Mutations in a minibinder against a bacterial diguanylate cyclase

The site on this bacterial diguanylate cyclase poses a mixed chemical problem. Its largely helical surface sets alanines, a valine and a tryptophan among acidic and basic side chains, so a binder meets nonpolar and charged groups within a small area. All structures and binding effects described here are model predictions, and experiments might show otherwise.

Target sequence: MTDVAEHDLTAEIARLRLELDAWKSRAAAAEAAADHDVLTPALNRRGFVAALQRTMAYCQRHGVPAVLLYLDMDGFKGVNDRLGHAAGDAALVAVARLFLANLRESDAVGRMGGDEFALLMLHAGLDEGRAKARQLAEALQTEGFVWQGQKTELGGSFGVRAWDGHTDAEAWLAEADAAMWVRKKGR

Starting minibinder, 66 residues: MLEIDVEDAIDLLEYLREKRKRRIKAVSREGNKIRIELVDDDDDDDDDVMVIVLTVKDGKLYLRFL

Folding the sequences together gives this model.
């Protein structure tokens, strides 16, 4: 008689555990979707700023370098104008995939809006960041974007700013944006 | 700090206003530094203040965001 009541409690605990695990999984999926771009596999701006905040805390705690790249794509308007918005969307996806394939898991890629991206490299200084920016700019141009058999060259104008004790993610991001703009203007 | 010339600094402020919707709220000078406070174009609330510091040293101009 008492053993029957204990069996019922054990089954109820097992059921509640399954329900809690399912709820946790759904909550984690909702949070991941909130931090990612709806079109590309990159982080959205919110997710990328969160990655910046974590990286700055890590760099401060452990004395390790990090570098931030900010870019807009050259030629993206031409893809939209010539080939339509579906081609532009595919180009953005292809570009995000290229960036992710050329970075480590500890690094981050964000789409900041439109044709603008940001990249975060951990354990990397200014020279390594500049070298990566050149490599990615060359890869964008040489691989380009192919849509329905037609190849279009792409490019990127990069600003590169090493972490230099920044305590505000938006300040570091704004510096990289400014560096990109200065380089683009001097082009 | 980002080295910048005067013309590019002025044009950068216009870029921030047009592209990033940040308008100048205050400008102050303290020695060899100019502090520029920018706010979101859609309100005058100082909760979201972007701060730029321009520093002149050895005849060159440097820019930093805080």
């Amino acid at each position: 008689m008492t053993d029957v009541a204990e069996h019922d409690l054990t089954a109820e605990i097992a059921r509640l555990r399954l329900e809690l695990d399912a709820w946790k999984s759904r909550a984690a999926a909702a949070e991941a979707a909130a931090d990612h771009d709806v079109l590309t596999p990159a982080l959205n701006r919110r997710g990328f700023v969160a990655a910046l905040q974590r990286t700055m805390a890590y760099c401060q705690r452990h004395g390790v370098p990090a570098v931030l790249l900010y870019l807009d794509m050259d030629g993206f308007k031409g893809v939209n104008d010539r080939l339509g918005h579906a081609a532009g969307d595919a180009a953005l996806v292809a570009v995000a995939r290229l960036f992710l394939a050329n970075l480590r898991e500890s690094d981050a890629v964000g789409r900041m809006g439109g044709d603008e991206f940001a990249l975060l490299m951990l354990h990397a200084g200014l020279d390594e960041g500049r070298a990566k920016a050149r490599q990615l700019a060359e890869a964008l141009q040489t691989e380009g974007f192919v849509w329905q058999g037609q190849k279009t060259e792409l490019g990127g104008s990069f600003g590169v700013r090493a972490w230099d004790g920044h305590t505000d993610a938006e300040a570091w991001l704004a510096e990289a944006d400014a560096a990109m703009w200065v380089r683009k203007k001097g082009r | 700090m980002l080295e910048i010339d005067v013309e590019d600094a002025i044009d950068l402020l216009e870029y921030l206003r047009e592209k990033r919707k940040r308008r100048i709220k205050a400008v102050s000078r303290e020695g060899n530094k100019i502090r520029i406070e920018l706010v979101d174009d859609d309100d005058d609330d100082d909760d979201d203040v972007m701060v730029i510091v321009l520093t002149v040293k050895d005849g060159k101009l440097y820019l930093r965001f805080l």

At the start, the binder's first helix lies against target Asp177, Ala178, Trp181 and Lys185, with further contacts from its N-terminal loop and fourth strand. Each trial mutates the working design, the best sequence so far, and is judged against it.

Trial 1 puts phenylalanine in place of Leu2 and is predicted to diminish binding. In the binder's N-terminal loop, leucine rests against target Ala178 and Ala179. The variant has no reliable placement on the target, so crowding by the larger ring is only a possible explanation. Leucine stays.

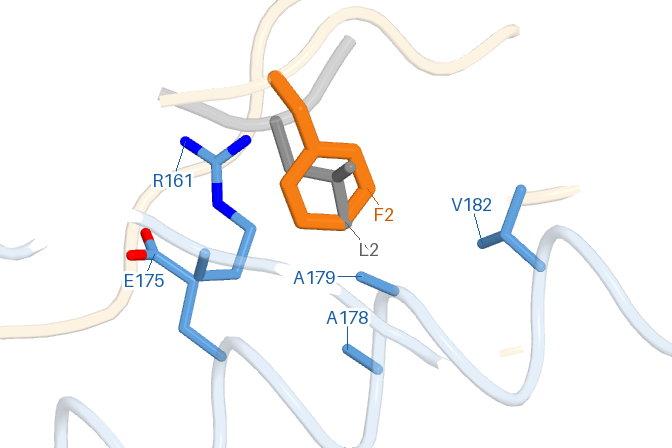
Phenylalanine (orange) in place of Leu2 (gray), with target Arg161, Glu175, Ala178, Ala179 and Val182 in blue. These views use one predicted model apiece and draw its polar contacts as dashes; the text counts only contacts that most of the models share.

In trial 2, methionine in place of Asp11 gives a predicted loss. This first-helix aspartate lies against target Trp181 and forms a salt bridge with Lys185. Methionine cannot pair with the lysine's charge, which may explain the result, although the variant's bound arrangement is uncertain. The mutation is dropped.

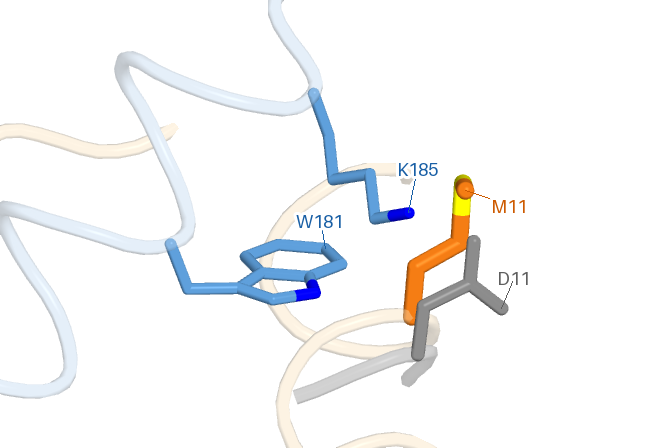
Methionine in place of Asp11, with target Trp181 and Lys185.

Serine in place of Met1, in trial 3, is predicted to stabilize the complex. The terminal methionine only grazes target Arg161 and Asp164, whereas serine makes a backbone hydrogen bond to Arg161. A smaller side chain may let the chain end settle closer. Ser1 joins the working design.

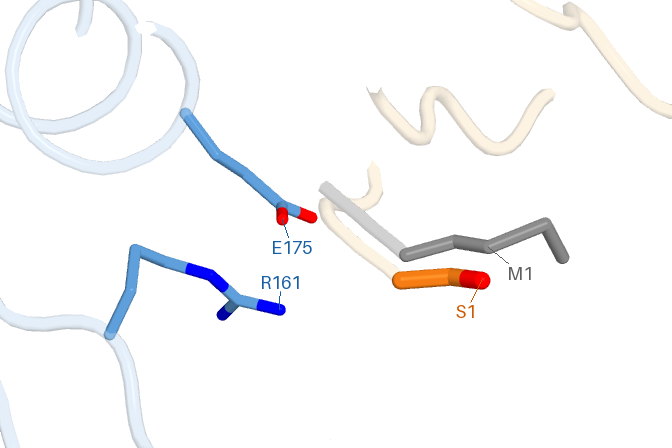
Serine in place of Met1, with target Arg161 and Glu175.

With arginine in place of Tyr15 in trial 4, computed binding goes down sharply. The first-helix tyrosine hydrogen-bonds to target Asp177 and presses against both Asp177 and Trp181. Arginine could in principle pair with the aspartate, but no dependable complex emerges, suggesting that charge cannot substitute for the ring and its hydroxyl. Tyrosine is kept.

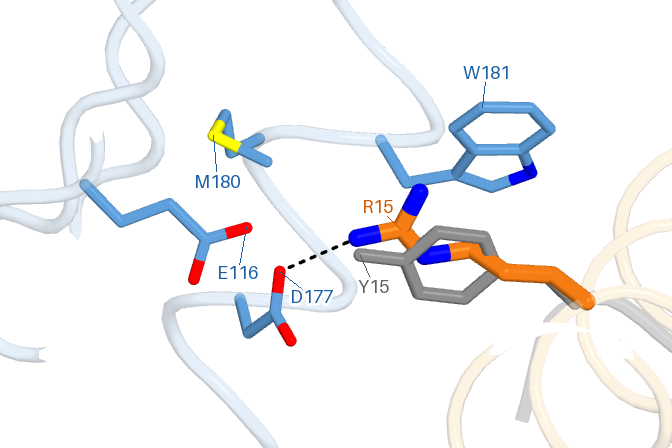
Arginine in place of Tyr15, with target Glu116, Asp177, Met180 and Trp181.

Trial 5, lysine in place of Arg20, is predicted to be severely damaging. From the first helix, arginine forms salt bridges with target Glu116 and Asp177. Lysine preserves the charge, yet the binder's position becomes uncertain. The longer reach and broad guanidinium group of arginine may be needed to span both acids. Arg20 remains.

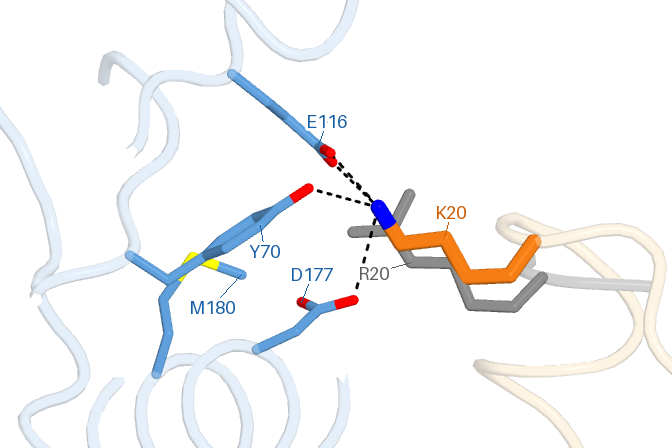
Lysine in place of Arg20, with target Tyr70, Glu116, Asp177 and Met180.

In trial 6, methionine in place of Phe65 is predicted to destabilize the complex. This fourth-strand ring covers target Ala171, Ala174, Glu175 and Ala178. Methionine keeps all but Ala178 and makes a backbone hydrogen bond to Glu175, while binder Ile4 gains contact with target Val182. These mixed changes do not clearly explain the loss. Phenylalanine stays.

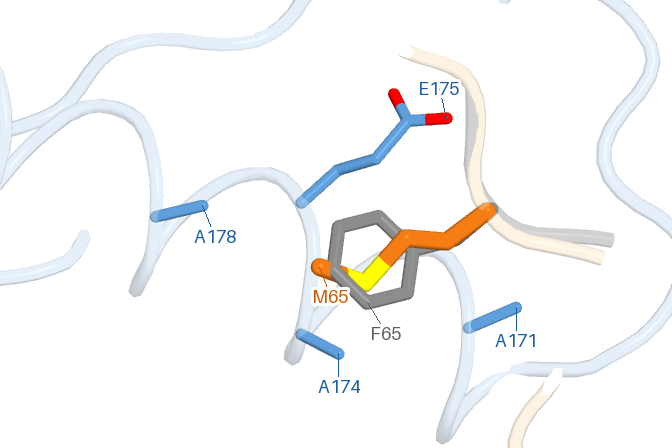
Methionine in place of Phe65, with target Ala171, Ala174, Glu175 and Ala178.

Trial 7 puts phenylalanine in place of Leu16, for a predicted gain. The first-helix leucine has no persistent contact with the target, but the ring reaches Ala174, and binder Ile4 picks up target Val182. Alanine's small side chain probably leaves room for a larger nonpolar partner. Phe16 is carried forward.

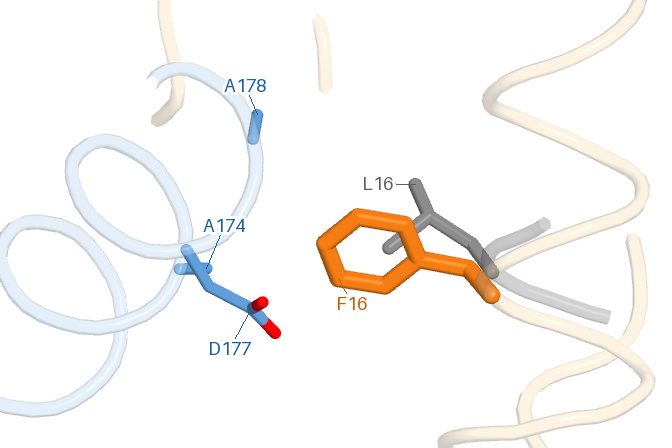
Phenylalanine in place of Leu16, with target Ala174, Asp177 and Ala178.

Isoleucine in place of Asp11, in trial 8, brings a large predicted loss. Contact with target Trp181 survives, but the salt bridge to Lys185 disappears. Both nonpolar replacements thus point to a role for the charge, and isoleucine's branching near the backbone may also suit the helix less than methionine does. Aspartate is retained.

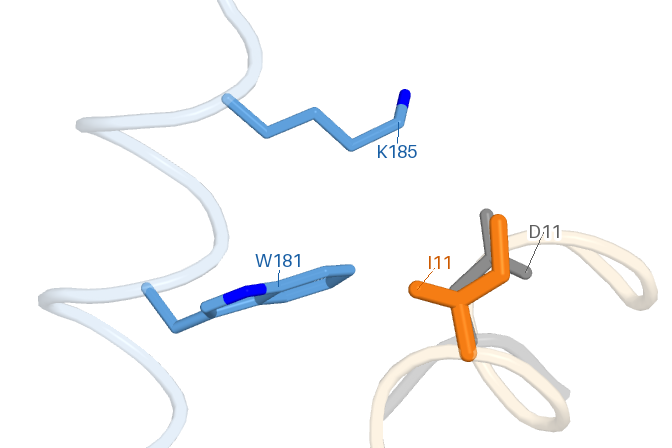
Isoleucine in place of Asp11, with target Trp181 and Lys185.

In trial 9, aspartate in place of Ser1 is predicted to diminish binding. The backbone hydrogen bond to target Arg161 is lost, and the new carboxylate sits near target Asp164, where repulsion is likely. Binder Asp8 also loses its packing against target Lys185. The working design keeps serine.

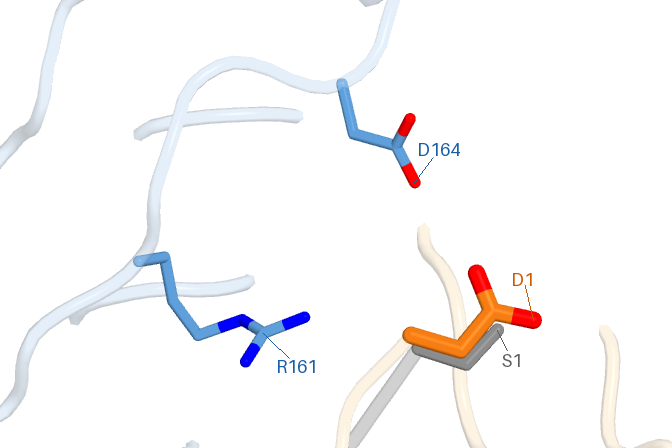
Aspartate in place of Ser1, with target Arg161 and Asp164.

Trial 10, valine in place of Phe65, is predicted to be tolerated, with binding about unchanged. Valine still meets target Ala171, Ala174 and Glu175 and keeps the backbone hydrogen bond to Glu175. It misses Ala178, and binder Phe16 loses Ala174. Reaching Ala178 from here therefore seems dispensable, and cannot alone account for the methionine result. With no gain, valine is not adopted.

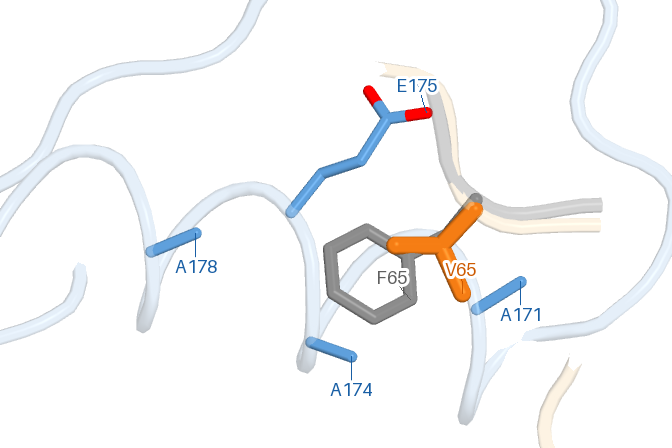
Valine in place of Phe65, with target Ala171, Ala174, Glu175 and Ala178.

Tryptophan in place of Phe65, in trial 11, is predicted to destabilize the complex greatly. Whereas phenylalanine lies along the target helix from Ala171 to Ala178, this variant cannot be positioned with confidence. The fused rings may exceed the available space. Phenylalanine again stays.

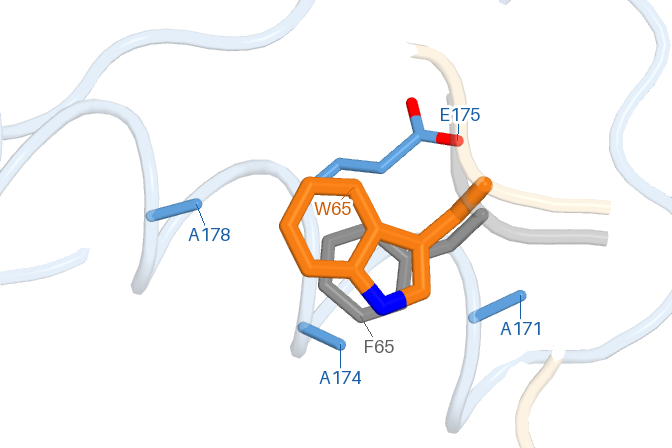
Tryptophan in place of Phe65, with target Ala171, Ala174, Glu175 and Ala178.

Trial 12 puts glycine in place of Arg64, and computed binding goes down steeply. The fourth-strand arginine holds target Asp164 through a salt bridge and a hydrogen bond to its backbone; glycine makes no lasting contact. The binder shifts, separating its Ser1 from Arg161, Leu2 from Ala178 and Phe65 from Ala171, and bringing its Asp48 near the like-charged target Asp168. New contacts of binder Leu2 with Val182 and Phe16 with Ala178 apparently cannot compensate. The mutation is discarded.

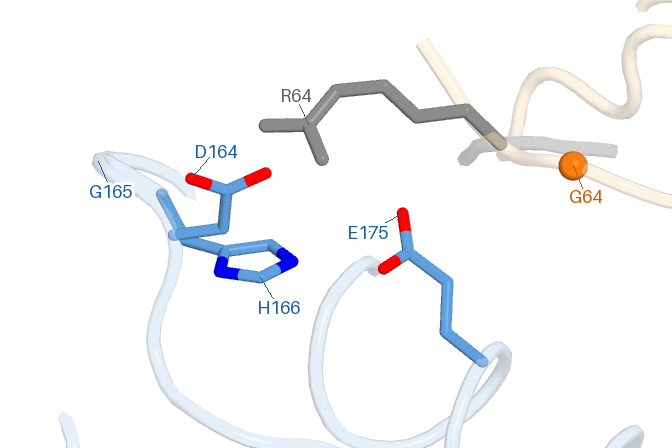
Glycine in place of Arg64, with target Asp164, Gly165, His166 and Glu175.

In trial 13, glutamate in place of Leu63 is predicted to be highly damaging. This fourth-strand leucine only brushes target Glu175, and the variant has no well-defined bound position, so the contacts explain little. Glutamate might repel Glu175 or disturb the binder's own packing. Leucine is kept.

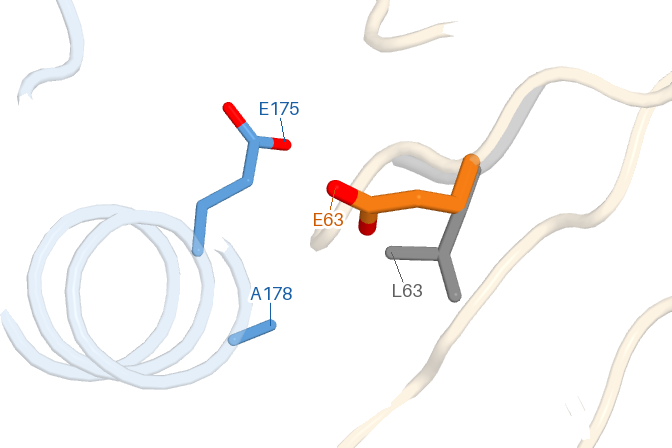
Glutamate in place of Leu63, overlaid on the earlier design's pose, with target Glu175 and Ala178.

Leucine in place of Met50, in trial 14, is predicted to boost binding. From the third strand, methionine touches target Ala174, while leucine covers both Ala171 and Ala174. Its branched end may fit this shallow alanine surface better, outweighing the lost contact between binder Ile4 and target Val182. Leu50 enters the working design.

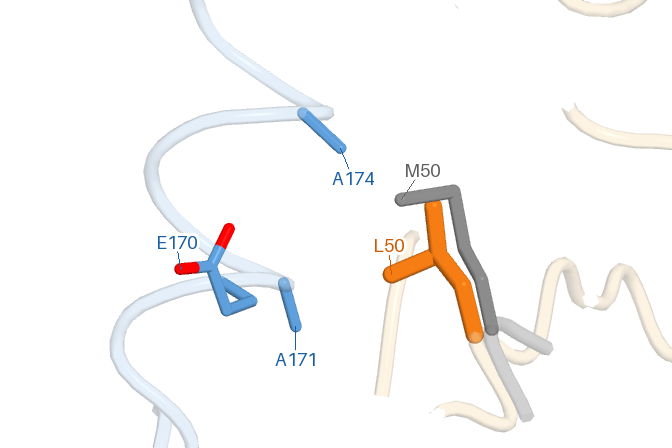
Leucine in place of Met50, with target Glu170, Ala171 and Ala174.

With glutamine in place of Asp8 in trial 15, computed binding stays about level. The first-helix aspartate lies against target Trp181 and Lys185 and forms a salt bridge with the lysine. Glutamine only skims Trp181, Val182 and Gly186, and binder Asp11 also loses its bridge to Lys185. The contacts do not explain this tolerance, which suggests that Asp11 contributes more than its salt bridge. Asp8 remains.

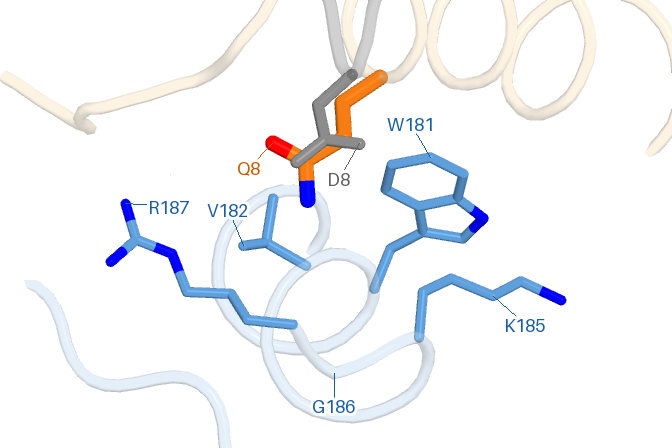
Glutamine in place of Asp8, with target Trp181, Val182, Lys185, Gly186 and Arg187.

Trial 16 again puts glycine in place of Arg64, now alongside Leu50, and gives a large predicted loss. The links to target Asp164 vanish and the binder shifts, with its Asp48 again near target Asp168. Binder Leu2 and Ile4 gain Val182, but Leu2 leaves Ala178, and Phe65 leaves Ala171 and Ala174. The repeated shift suggests that arginine helps orient the binder, though glycine may also loosen the strand. Arginine stays.

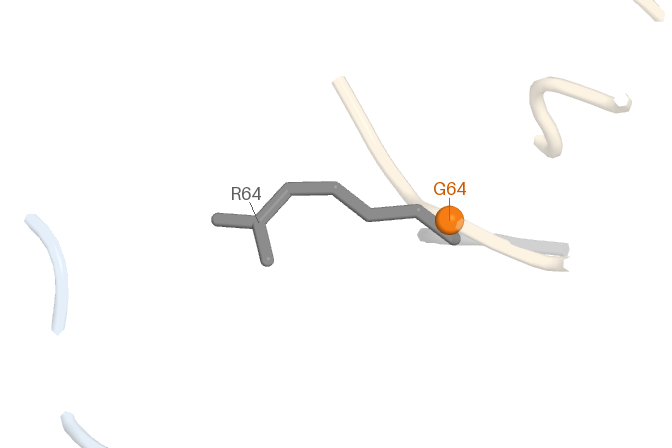
Glycine in place of Arg64, with the old binder overlaid on the new pose.

The best design overall carries serine in place of Met1, phenylalanine in place of Leu16 and leucine in place of Met50. It shows a large predicted gain over the start, and its interface is modelled with confidence.

Final sequence: SLEIDVEDAIDLLEYFREKRKRRIKAVSREGNKIRIELVDDDDDDDDDVLVIVLTVKDGKLYLRFL

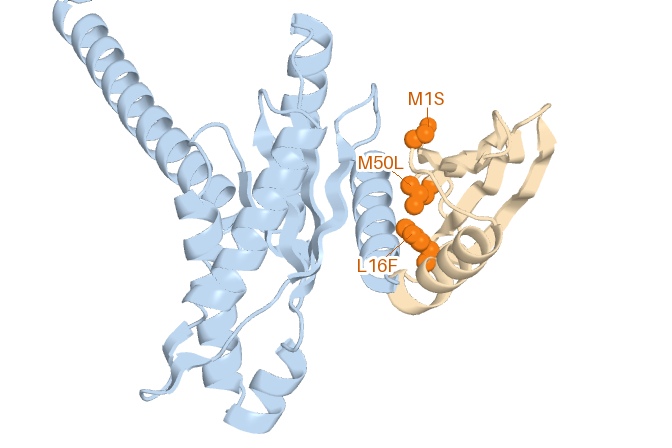
The final complex, with the target in pale blue, the binder in pale orange and side chains that differ from the start as orange spheres.

The predictions favor a binder that covers the target's alanine-rich helix with nonpolar side chains of suitable size. Binder Phe16 and Leu50 meet Ala174, with Leu50 also reaching Ala171, while Leu2 and the untested Leu12 lie against Ala178. Position 65 accepts phenylalanine or valine. Around this patch, the favored binder residues are tyrosine at 15 for Asp177 and Trp181, arginine at 20 for Glu116 and Asp177, arginine at 64 for Asp164, aspartate at 11 beside Trp181 and Lys185, and serine at 1 near Arg161. Position 8 accepts aspartate or glutamine.

The predictions disfavor extra bulk at binder positions 2 and 65, methionine at 65, nonpolar residues at 11, glycine at 64, and acids at 1 or 63, close to the target's own carboxylates. A complementary charge alone also appears insufficient, since both arginine at 15 and lysine at 20 are predicted to diminish binding greatly.